Stepwise replacements in a minibinder against an IraD/Gp25-like domain-containing protein

The target is an IraD/Gp25-like domain-containing protein: MQGMNRYTGKTLSGIDHLKQSIMDILTTPVGSRVMRRTYGSNLYAHVDAPMNMATRLDIFTDTVDALSNWEPRIAVEKIEVTSASRGQFVLSITGKYRPNGEPITMEGIEIQ

The starting binder: DVVLYESARGSRVRRFLRRARRELLRSASRDARRRARRLLRAAGLDPDGPIRFEVLRAVLEFDDGYVDLYMKLRAEPA

Folding the sequences together gives this model.
Amino acid sequence: MQGMNRYTGKTLSGIDHLKQSIMDILTTPVGSRVMRRTYGSNLYAHVDAPMNMATRLDIFTDTVDALSNWEPRIAVEKIEVTSASRGQFVLSITGKYRPNGEPITMEGIEIQ
Amino acid sequence: DVVLYESARGSRVRRFLRRARRELLRSASRDARRRARRLLRAAGLDPDGPIRFEVLRAVLEFDDGYVDLYMKLRAEPA
Repeated sequence: MQGMNRYTGKTLSGIDHLKQSIMDILTTPVGSRVMRRTYGSNLYAHVDAPMNMATRLDIFTDTVDALSNWEPRIAVEKIEVTSASRGQFVLSITGKYRPNGEPITMEGIEIQ
Repeated sequence: DVVLYESARGSRVRRFLRRARRELLRSASRDARRRARRLLRAAGLDPDGPIRFEVLRAVLEFDDGYVDLYMKLRAEPA
């Protein structure tokens, strides 16, 4: 369960690899990859939207869809929109790493 | 402040959120407007004018077969 940190080149452990995978999934727009065009999320569609009740629901839907499609190792327990403005919103996700039940917290996930 | 809360059991989360988008926002907005009108009246403000809601917090949680949607709103005269 080890992978490469694309920023430093160092080997990542299971939880750190999971966090990198989640970040990559959420920050990769669907259709932007040549070999796997459905990979990623639709979150960027909401960056220019007014941050009202409907938009927040759409953000929840797209986050759940992306993770359910591409990262089964996380059992999501909580998603919160922690900051929002035109051109950017920020997510917080908590859950558990399914293989061993270890808690996961990811804050400051910026979509811009 | 006005709180919206919805919960569902056994439903797929996507289907819950899609229904909530259509049904909860319409119905919950009416309930939220009734509660906001009470708060505005208590504060000495005009309760009968148009009301704007600012979303202060939005949380989706998964707990033991339930999915819970929570939103905290601030009501203000438009």

All structures and outcomes here are computed predictions, not measurements.

Step 1 makes A58W/V59M in the starting binder, and the predicted complex weakens greatly. Both positions lie on the binder's second strand. A58 rests against target R56 and F60 while its backbone pairs with target V81, and V59 lies across target K78 and E80. The variant cannot be placed reliably. Tryptophan may be too large for the site, though the two replacements cannot be judged separately. The start remains the current lead.

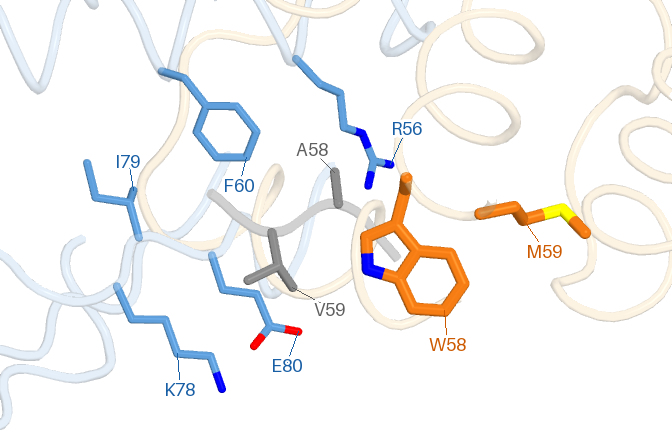
A58W/V59M overlaid on the earlier pose, with old side chains gray, new ones orange, and target R56, F60, K78, I79 and E80 blue. The close-ups each come from a single predicted structure, whose polar contacts are dashed; the description keeps to bonds found in a majority of the models.

Step 2 places R14S/E61D in the current lead, which shifts predicted binding very unfavorably. R14, on the binder's first helix, forms a salt bridge with target D65, and binder E61 touches target K78. No dependable arrangement emerges afterward. Serine cannot supply the charge and aspartate shortens the reach, so either could contribute. Both are dropped.

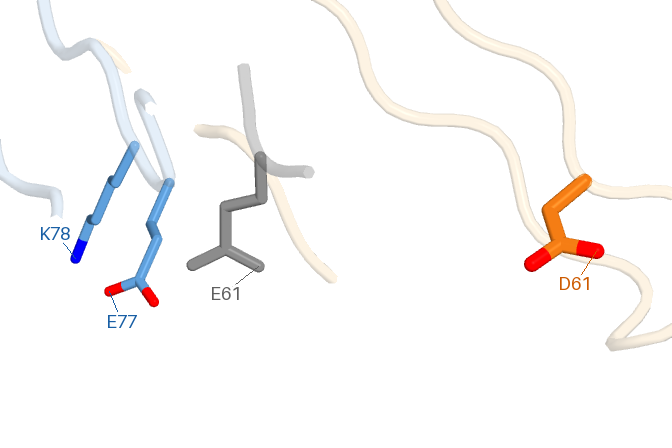
E61D overlaid on the earlier pose, beside target E77 and K78.

Step 3, V13A/L69M: a large predicted impairment. Binder V13 meets target V64 from the helix, and binder L69 meets target L57 and F60 from the third strand. The variant's position is uncertain. Shrinking one nonpolar side chain and making the other more flexible may loosen this packing. Neither is kept.

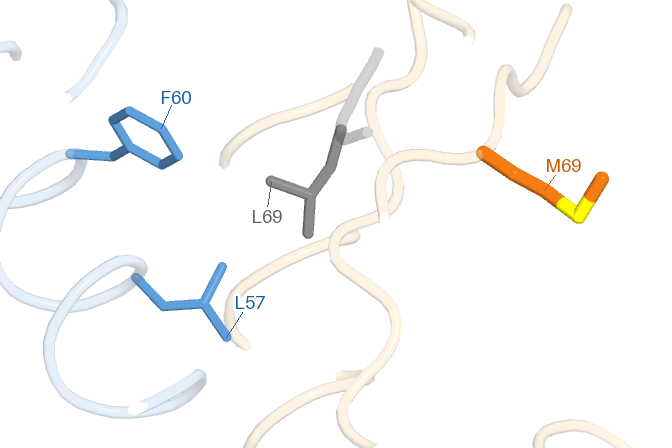
L69M overlaid on the earlier pose, beside target L57 and F60.

In step 4, for the R57K/F62I variant, predicted affinity falls far below the current lead's. Binder R57 forms a salt bridge with target E80, close to the like charge of target K78. Binder F62 covers target V76 and E77 and pairs with the latter's backbone. The replacements preserve charge and nonpolar character, yet no convincing complex forms, suggesting that shape matters at one or both positions. The lead stands.

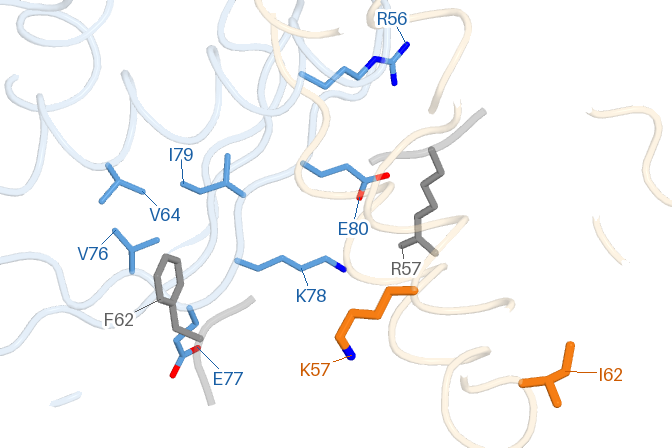
R57K/F62I overlaid on the earlier pose, near target V76, E77, K78 and E80.

In step 5, owing to A20I/R21L, the modelled complex weakens sharply. Binder A20 only grazes target L57, whereas binder R21 lies along target L57 and D58 and forms a salt bridge with D58. The variant has no trustworthy placement. The missing charge is a plausible cause, although bulk at position 20 could also interfere. The pair is discarded.

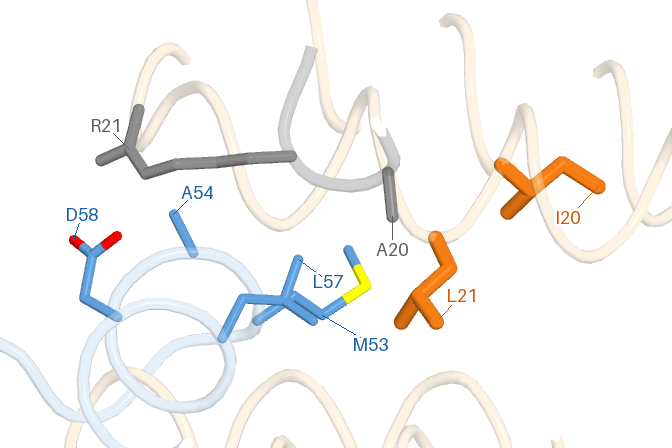
A20I/R21L overlaid on the earlier pose, near target M53, A54, L57 and D58.

Step 6 puts F62K alone in the current lead and shifts predicted binding strongly for the worse. A flexible, charged chain replaces the ring that covers target V76 and E77, and the binding mode becomes unclear. Together with step 4, this suggests the site suits a broad aromatic surface. F62 stays.

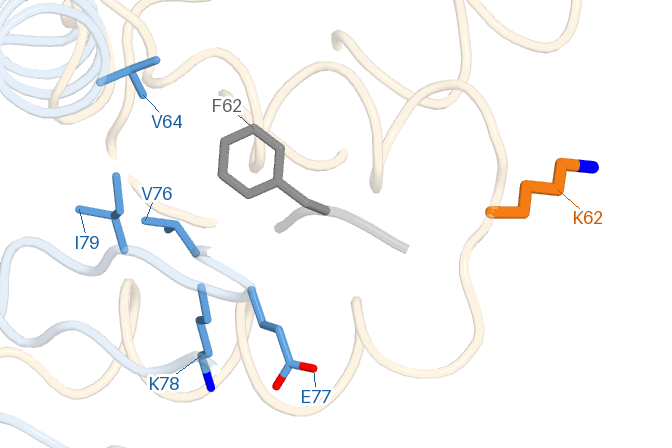
F62K overlaid on the earlier pose, among target V64, V76, E77, K78 and I79.

Step 7, V55Y/A58K: a severe computed impairment. Binder V55 nestles against target N52, M53 and R56, with a backbone hydrogen bond to R56. The new contacts cannot be read reliably. Both replacements add bulk, and lysine brings a positive charge near target R56, so crowding or repulsion may be responsible. Neither goes forward.

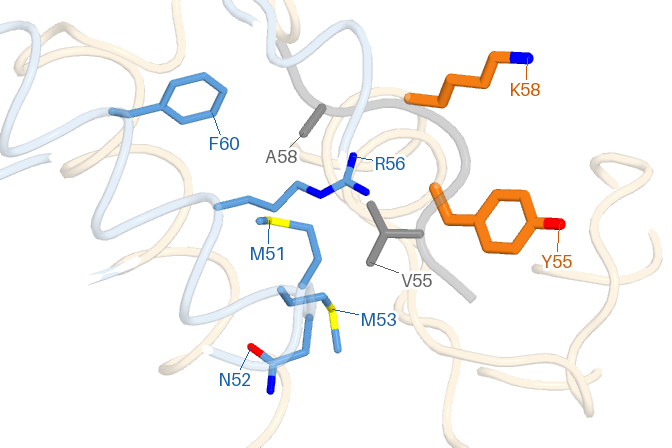
V55Y/A58K overlaid on the earlier pose, near target N52, M53, R56 and F60.

In step 8, for the Y5E/A58S variant, predicted affinity rises. Binder position 5, on the first strand, has no persistent target contact before or after. S58 retains alanine's packing against target R56 and F60 and the backbone pairing with target V81, while adding a hydrogen bond to R56. Binder R57 loses its packing against target E80. The small hydroxyl group is the likelier source of the gain, though it is not tested alone. This variant becomes the current lead.

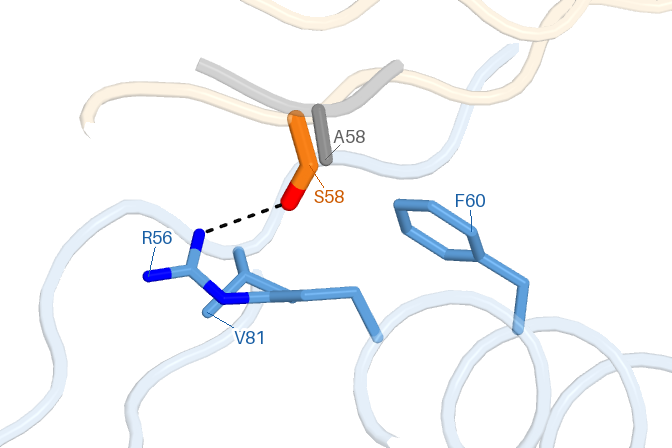
A58S with target R56, F60 and V81.

In step 9, owing to L17K/M71D, the predicted complex weakens drastically. In the current lead, L17 touches target T61 and V64, and M71 touches target M53. The variant finds no well-defined position. Each replacement puts a charge where a nonpolar side chain packs, and shedding the water around those charges is probably costly. Both are dropped.

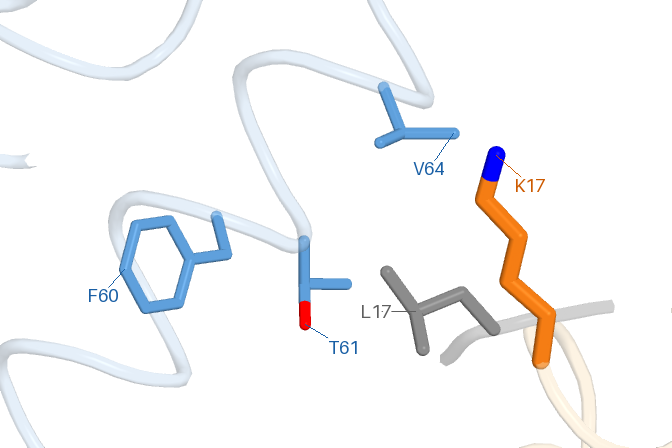
L17K overlaid on the earlier pose, near target F60, T61 and V64.

Step 10 places M71Y in the current lead and shifts predicted binding favorably. Like methionine, tyrosine reaches from the third strand to lie against target M53, but it also forms a hydrogen bond with that residue's backbone. This lone replacement earns the credit, plausibly because it adds a polar anchor while preserving the packing, which the short aspartate of step 9 is poorly suited to do. Y71 joins the lead.

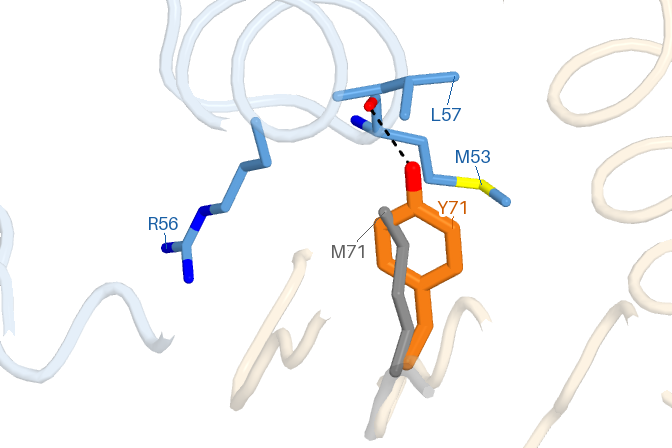
M71Y with target M53, R56 and L57.

Step 11, R21Q/S58M: a predicted impairment. Q21 still touches target L57, but the salt bridge with target D58 becomes a hydrogen bond. M58 extends its packing to target M53 and L57, yet loses the hydrogen bond to target R56 and the backbone pairing with target V81. Helix contacts also shift, with binder R14 gaining a salt bridge to target D65 and binder R18 losing one to target D62. The extra packing apparently fails to offset the polar losses. The lead is unchanged.

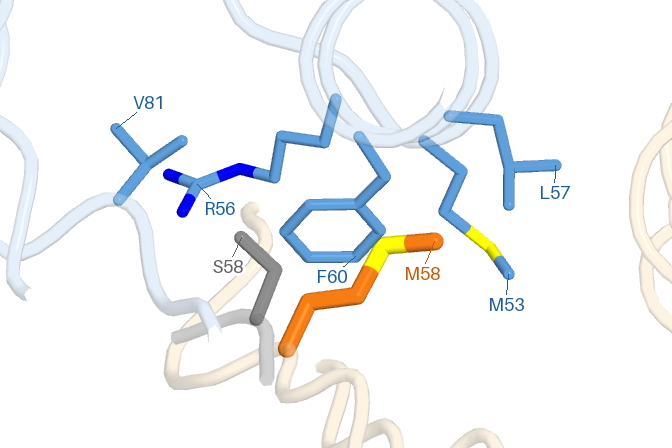
S58M with target M53, R56, L57, F60 and V81.

In step 12, for the V55M/L60Y variant, expected affinity falls steeply. Binder L60 sits against target F60 and pairs with the backbone of target I79, while binder V55 fits beside target N52, M53 and R56. The resulting complex is too uncertain to assign contacts. Larger side chains may push the second strand away from the target. Neither is retained.

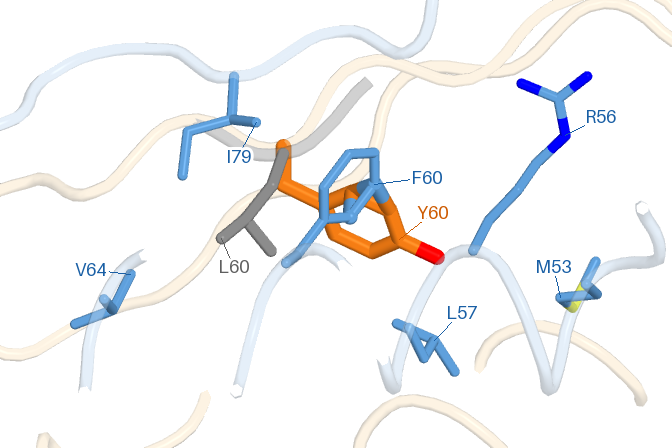
L60Y near target L57, F60, V64 and I79.

In step 13, owing to P47A/E76R, the modelled complex strengthens. Neither binder position, 47 in a loop or 76 on the third strand, contacts the target consistently before or after. Elsewhere, binder R14 gains a salt bridge with target D65, and binder A20 and R21 gain packing against target L57 and D58, respectively. Binder R18 lets go of target T61, D62 and D65. The effect seems indirect, and the contacts do not reveal its origin. Both replacements enter the current lead.

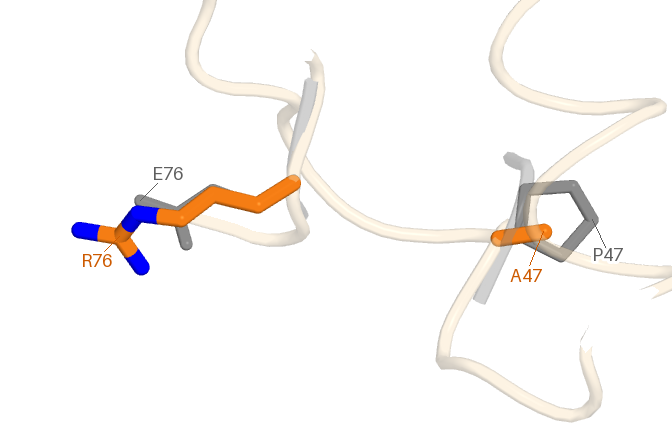
P47A/E76R with the old binder overlaid on the new pose and no target residue close enough to draw.

Step 14 puts R21Q/L60V in the current lead and shifts predicted binding unfavorably. Q21 keeps touching target L57 and forms a hydrogen bond with target T61, but gives up target D58. V60 retains leucine's contacts with target F60 and I79. Binder F62 gains target V64, while binder R14 and A20 lose target D65 and L57. As in step 11, the lost charge at position 21 is a suspect, although the shorter valine may contribute. The pair is set aside.

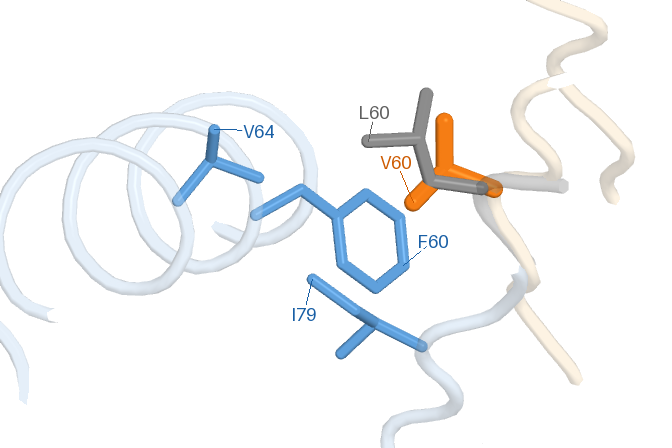
L60V with target F60, V64 and I79.

Step 15, R21L alone: a large predicted impairment. Leucine keeps the contact with target L57 but loses both packing and salt bridge with target D58. Binder R22 takes up D58 and binder R18 engages target T61 and D62, while binder R14, A20 and L60 lose contacts with target D65, L57 and I79, respectively. Neighboring arginines apparently cannot substitute for one that both packs and pairs its charge from position 21. R21 stays.

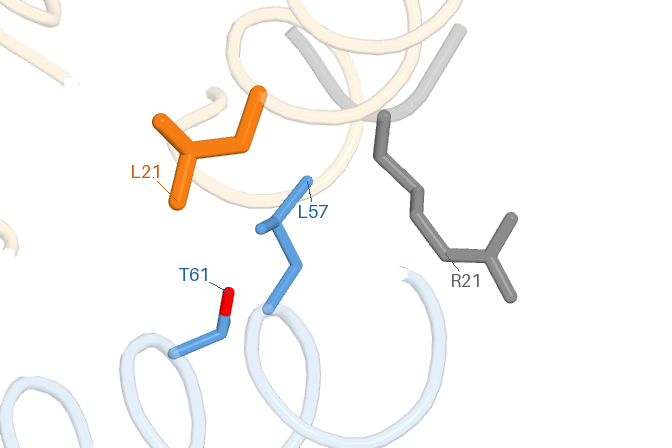
R21L near target L57 and T61, with the old binder overlaid on the new pose.

In step 16, for the A8V/L60I variant, predicted affinity falls a long way. Binder position 8, on the first strand, makes no lasting target contact in either form, and I60 preserves the contacts with target F60 and I79. Surrounding packing rearranges: binder L17 moves from target V64 to F60, binder A20 and L25 lose target L57, and binder R21 and F62 gain target A54 and V64, respectively. The replacements may disturb how the helix sits against the strands. Neither is adopted.

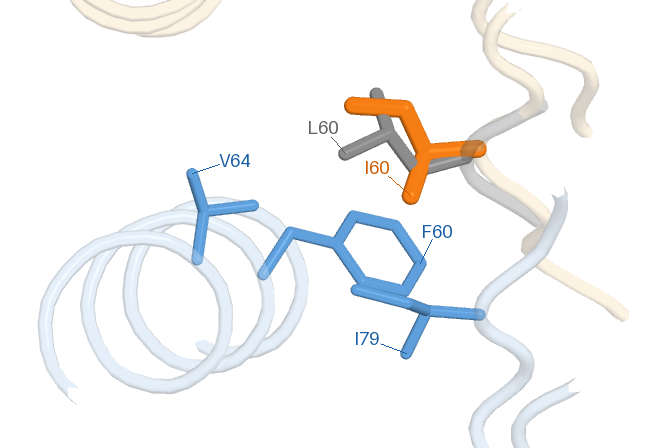
L60I in the A8V/L60I variant, with target F60, V64 and I79.

In step 17, owing to L60I alone, the predicted complex weakens. I60 again keeps leucine's packing and backbone pairing, and binder F62 even gains target V64 and I79, so the contacts do not explain the decline. Isoleucine and valine both branch next to the backbone and may fit less comfortably than leucine. The larger drop in step 16 suggests that A8V adds a penalty there. L60 stays.

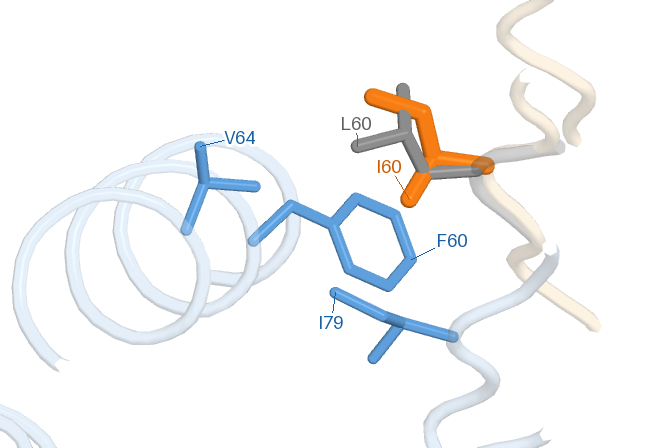
L60I with target F60, V64 and I79.

The best design is the lead from step 13, which carries Y5E/P47A/A58S/M71Y/E76R and has a confidently modelled interface predicted to be far better than the start's: DVVLEESARGSRVRRFLRRARRELLRSASRDARRRARRLLRAAGLDADGPIRFEVLRSVLEFDDGYVDLYYKLRARPA

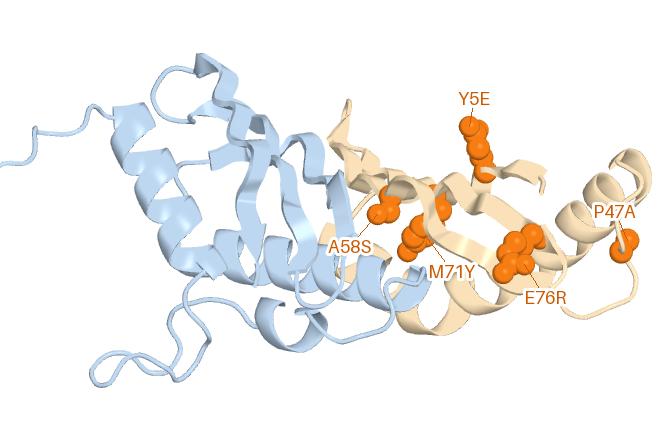
The whole final complex, with the target pale blue, the binder pale orange, and side chains that differ from the start as orange spheres.

The predictions favor a binder whose second strand pairs with the backbone of target V81, I79 and E77 through positions 58, 60 and 62. They prefer a small residue at 58, with serine able to bond to target R56, along with leucine at 60 and phenylalanine at 62. Compact V55 and the salt bridge from R57 to target E80 accompany these, though neither is tested alone. From the helix, arginine at 21 serves both target L57 and D58, and R14 pairs with target D65. Binder L17, L25, L69 and L73 cover the nonpolar face formed by target M53, L57, F60 and V64, while tyrosine at 71 adds a hydrogen bond to the backbone of target M53.

The predictions most clearly disfavor leucine at binder position 21, lysine at 62 and isoleucine at 60. Paired replacements also argue, less directly, against bulk at 8, 55, 58 and 60, glutamine at 21, and charge at 17 or 71. Positions away from the interface deserve attention too, since changing them can shift predicted binding without any direct contact.